# Mutating a minibinder against the methyltransferase RsmD

The target is 16S rRNA (guanine(966)-N(2))-methyltransferase RsmD from Thermodesulfobacteriota.

Target sequence: MRIISGSARGTKLATFTGCEIRPTSDRVRGAIFSKLCSRLGSFNKLKILDIFAGTGAMGLEALSRGAETAVFVDKGQQAKKIISSNSKHCHLQEKTRIINQNAQTALGTLTEHHFDLIFIDPPYNKGMLPQIIQLIDTHKLLATNGIICAEEDKQASIPEQIGVYELLDRRDYGNTSIYLFSSSEE

Starting binder: NLPLAEQRVILARMKRARRSLRQQGPSPHTAEGRRRLRDAEDAFDGGDFARAEALVTALEAFVAQ

All structures and binding effects here are computed predictions, not experimental measurements.

## Round 1: glutamate 41 to tryptophan

With tryptophan at position 41, the binder is predicted to bind more weakly. Glu41, on its second helix, lies near the similarly charged Asp169 of the target. Tryptophan removes that charge but yields no reliable model of the complex, perhaps because its ring is too bulky.

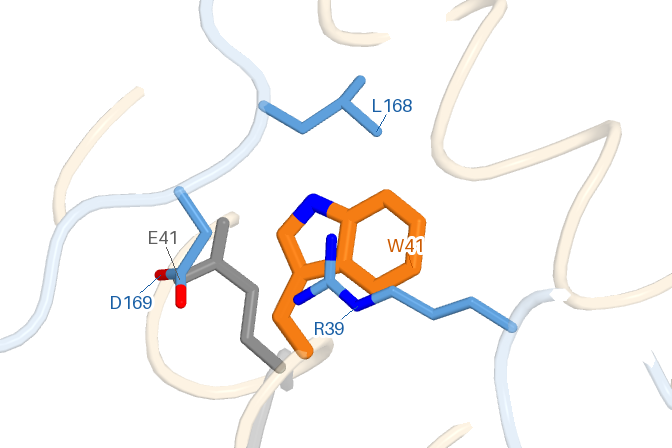
Glutamate 41 to tryptophan near target Arg39, Leu168 and Asp169, with the old side chain gray, the new one orange and target residues blue. Dashes in these pictures mark polar contacts in a single prediction; some don't hold up in repeat predictions, and the text doesn't count them.

## Round 2: glutamate 41 to glutamine

Glutamine at the same position is predicted to be beneficial. Similar in size to glutamate but neutral, it probably relieves repulsion from target Asp169, and it hydrogen-bonds to the backbone of target Leu168. Binder Arg18 gives up its own bond to that backbone and forms a salt bridge with target Glu160. This design becomes the running best.

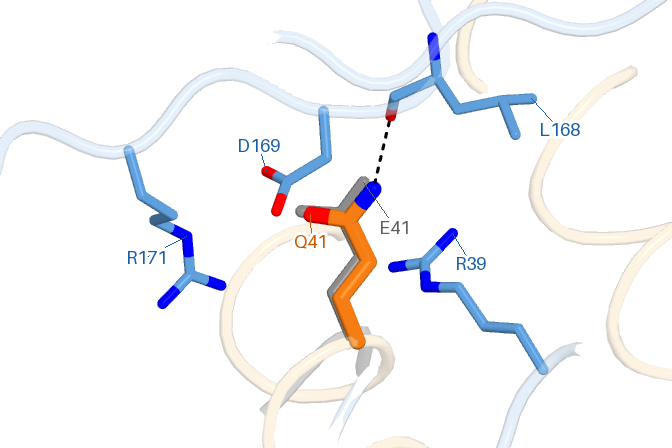
Glutamate 41 to glutamine, with target Arg39, Leu168, Asp169 and Arg171.

## Round 3: arginine 16 to tyrosine

This first-helix mutation is predicted to be neutral. Arg16 forms a salt bridge with the target's terminal Glu186, whereas tyrosine finds no lasting partner. The bridge apparently contributes little, and the running best keeps arginine.

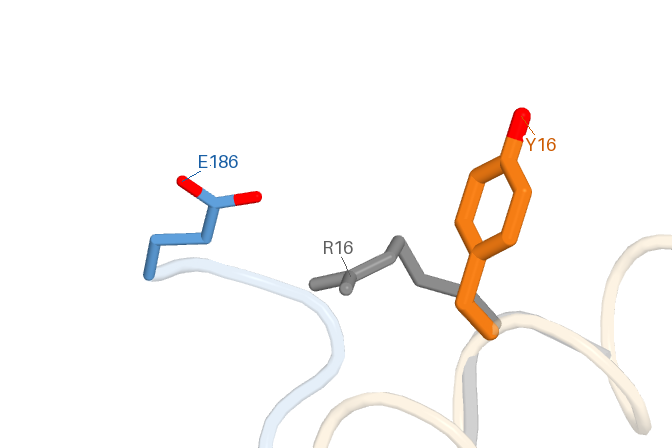
Arginine 16 to tyrosine beside target Glu186.

## Round 4: aspartate 42 to glutamate

Predicted binding is far weaker with glutamate at 42, and the mutation is dropped. Asp42, on the second helix, forms a salt bridge with target Arg171. Glutamate keeps the charge and adds a methylene group, yet the model cannot place the variant with confidence. This suggests that reach matters as well as charge.

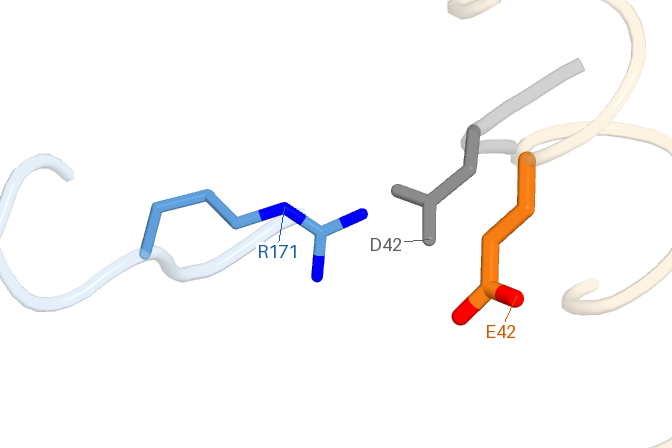
Aspartate 42 to glutamate beside target Arg171.

## Round 5: lysine 15 to glutamate

Reversing this first-helix charge makes the design far less likely to bind, by the model. Lys15 lies against target Glu166 and Leu168 and hydrogen-bonds to Ser182 and the backbone of Ser183. The variant has no trustworthy docked structure, but a carboxylate would plausibly repel Glu166 and cannot replace lysine as a hydrogen-bond donor. Lysine stays.

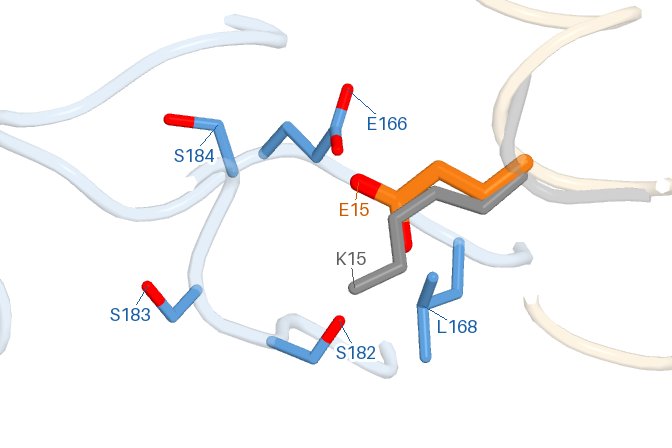
Lysine 15 to glutamate, laid onto the earlier design's pose, with target Glu166, Leu168, Ser182, Ser183 and Ser184.

## Round 6: phenylalanine 44 to glutamine

Glutamine at 44 is predicted to be deleterious. The ring of Phe44, on the second helix, rests against Ser38 and Arg39 of a target helix, while glutamine only grazes Ser38. The loss of a broad packing surface is the likely cost, and phenylalanine remains.

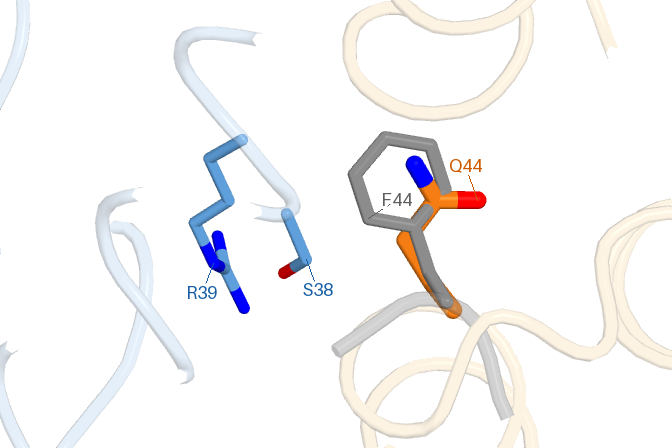
Phenylalanine 44 to glutamine against target Ser38 and Arg39.

## Round 7: glutamine 41 to lysine

The lysine variant is predicted to bind far more weakly than the running best. Like Gln41, it hydrogen-bonds to the backbone of target Leu168, and it even adds a salt bridge with Asp169, so its contacts do not explain the result. One possibility is that the nearby target arginines, Arg39 and Arg171, disfavor another positive charge. Glutamine is kept.

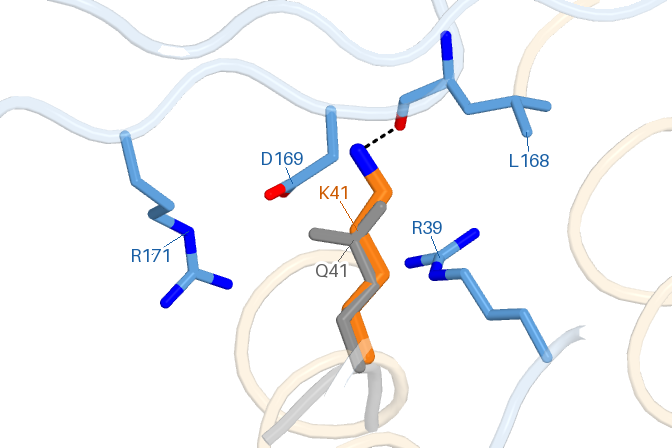
Glutamine 41 to lysine, with target Arg39, Leu168, Asp169 and Arg171.

## Round 8: alanine 5 to proline

Predicted binding is stronger with proline at 5, and this design becomes the running best. Neither residue makes sustained contact with the target, but binder Pro3 now settles against target Leu40 and Gly41. Proline restricts the backbone and is often tolerated in a helix's first turn, so it may act by shaping the binder's N-terminal end.

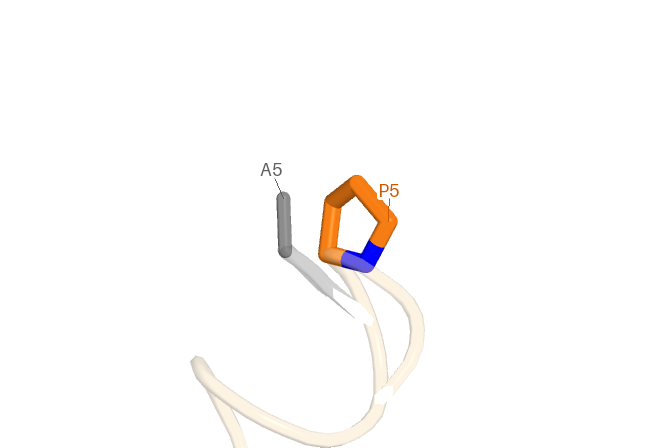
Alanine 5 to proline, with no target residue close enough to be drawn.

## Round 9: glutamine 7 to arginine

With arginine at 7, the design is predicted to bind far more tightly. Gln7, on the first helix, has no persistent target partner. Arginine reaches the backbone of target Cys37 and Ser38 and hydrogen-bonds to both. These residues lie near the end of a helix, where free carbonyl oxygens suit a positive donor, which probably explains the gain.

Nearby, binder Pro3 loses its contacts, while binder Leu4 meets target Leu40 and binder Arg8 meets target Asn145. Arg7 joins Pro5 and Gln41 in the running best.

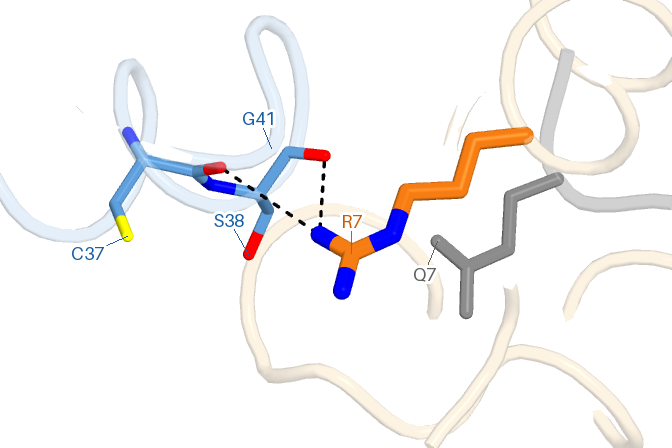
Glutamine 7 to arginine, with target Cys37, Ser38 and Gly41.

## Round 10: arginine 22 to lysine

Predicted binding is essentially unchanged by lysine at 22. Arg22, late in the first helix, leans on target Glu160, whereas lysine only brushes Glu160 and Gln161. Binder Lys15 gains a salt bridge with target Glu166, without an overall benefit. Either basic residue seems adequate, and arginine is retained.

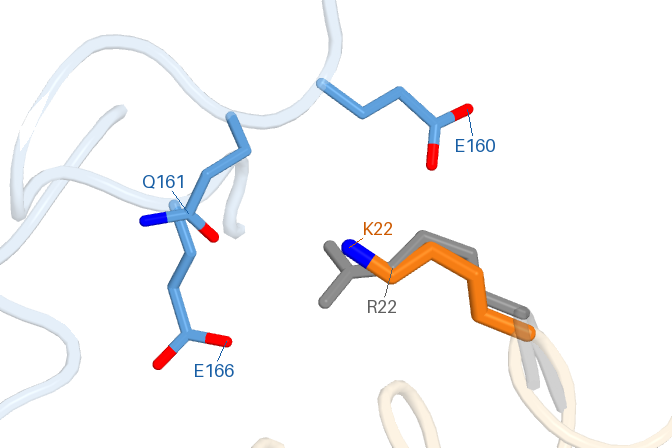
Arginine 22 to lysine near target Glu160, Gln161 and Glu166.

## Round 11: arginine 34 to lysine

This second-helix mutation is predicted to be neutral, leaving the running best as it is. Arg34 by now makes only glancing contact with target Glu160, and lysine holds no contact, so there is presumably little to lose.

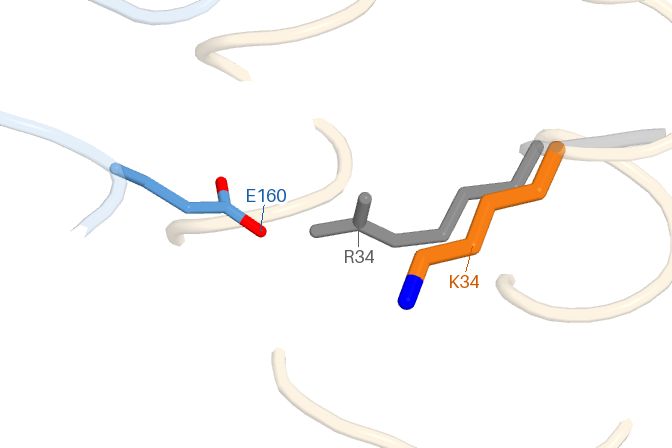
Arginine 34 to lysine near target Glu160.

## Round 12: aspartate 45 to proline

Proline at 45 makes binding far less likely, by the model, and is not adopted. Asp45, though near the target's acidic Asp169, forms a salt bridge with target Arg39, rests against Lys35 and hydrogen-bonds through its backbone to Ser38.

With proline, the binder docks differently. Pro45 lies against target Cys37 and Ser38, and binder Arg7 leaves those residues for target Ser42 and Asn44. The lost charge and distortion late in the second helix could both contribute.

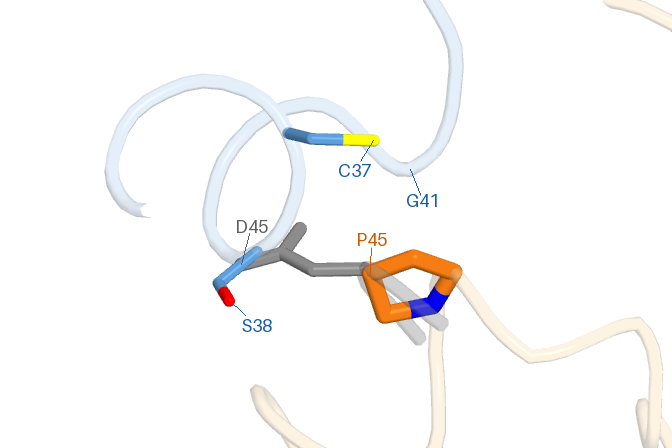
Aspartate 45 to proline, with the old binder laid onto the new pose, beside target Cys37, Ser38 and Gly41.

## Round 13: leucine 11 to glycine

The glycine variant is predicted to bind more weakly, so leucine stays. Leu11, on the first helix, lies against target Arg39, whose long side chain offers some nonpolar surface. Glycine loses that contact, and binder Arg18 slips off target Leu168. Lost packing and a more flexible helix are both plausible causes.

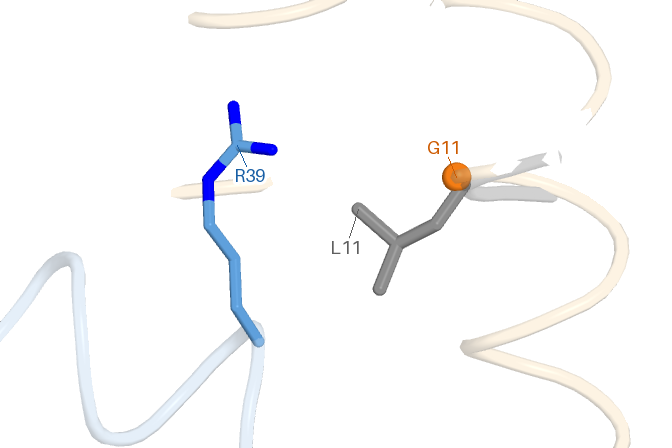
Leucine 11 to glycine beside target Arg39.

## Round 14: lysine 15 to glutamate

Applied to the present running best, this charge reversal is again predicted to be strongly deleterious. This time the contacts can be examined: Glu15 still touches target Leu168, but loses lysine's hydrogen bonds to Ser182 and Ser183 and brings negative charge close to Glu166. That supports the earlier inference that the site needs a positive donor, and lysine is kept.

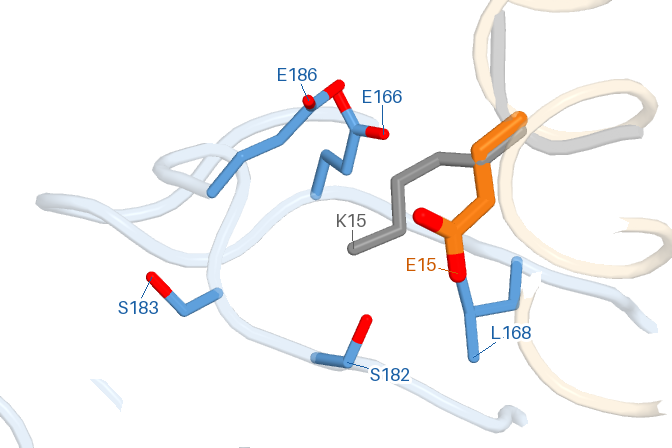
Lysine 15 to glutamate, with target Glu166, Leu168, Ser182, Ser183 and Glu186.

## Round 15: phenylalanine 44 to isoleucine

Isoleucine at 44 gives far weaker predicted binding and is set aside. The backbone hydrogen bond from this position to target Ser38 survives, but the ring's packing against Ser38 and Arg39 is lost. A new salt bridge between binder Asp45 and target Lys35 does not compensate. Hydrophobicity alone appears insufficient.

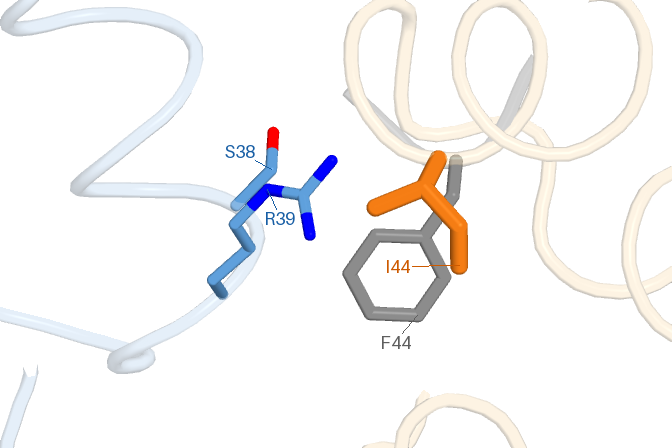
Phenylalanine 44 to isoleucine against target Ser38 and Arg39.

## Round 16: phenylalanine 44 to threonine

With threonine at 44, the design is far less likely to bind, by the model, and phenylalanine stays. No dependable bound structure emerges. Like glutamine and isoleucine, threonine lacks the flat ring that covers target Ser38 and Arg39. It also shares isoleucine's branching near the backbone, which may be why both fare especially poorly.

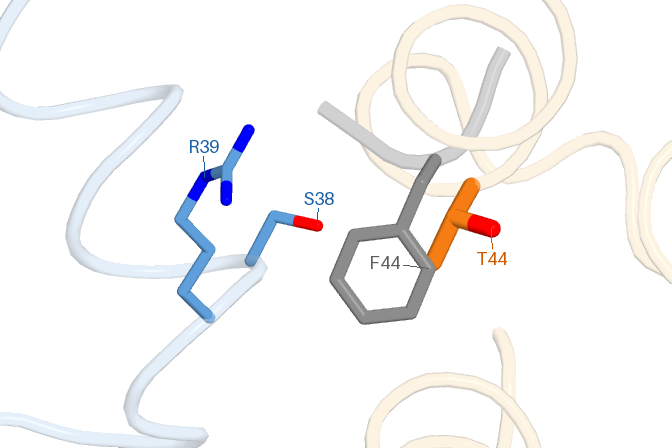
Phenylalanine 44 to threonine against target Ser38 and Arg39.

## What the predictions favor for RsmD

The best design carries alanine 5 to proline, glutamine 7 to arginine and glutamate 41 to glutamine. It is predicted to bind far more tightly than the starting binder, with a confidently modelled interface.

Final binder: NLPLPERRVILARMKRARRSLRQQGPSPHTAEGRRRLRDAQDAFDGGDFARAEALVTALEAFVAQ

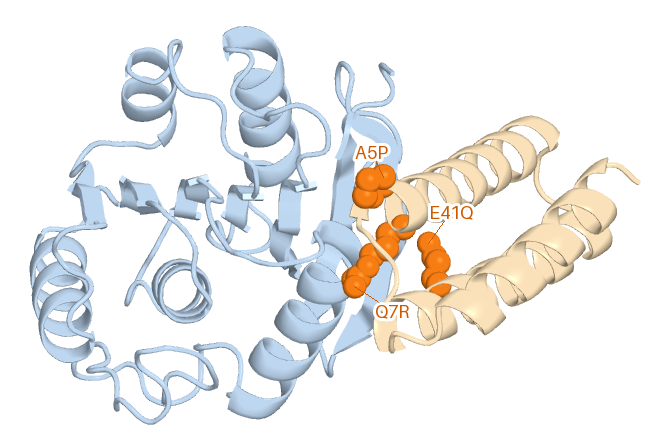
The final complex, with the target pale blue, the binder pale orange and side chains that differ from the start as orange spheres.

Along the target helix bearing Cys37, Ser38 and Arg39, the predictions favor a binder with a long positive donor at 7, a nonpolar side chain at 11, an aromatic ring at 44 and aspartate at 45. Proline at 5 seems to help indirectly.

Across the target strands bearing Glu166 to Arg171 and Ser182, they favor lysine at binder position 15, a neutral amide at 41 and the short acid aspartate at 42. Binder Arg18 and Arg19 form salt bridges with target Glu160 and Glu166, but are untested. Binder positions 16, 22 and 34 tolerate the mutations tried.

The predictions argue against an acid at 15, a charge or bulky ring at 41, a longer acid at 42, loss of the ring at 44, glycine at 11 and proline at 45.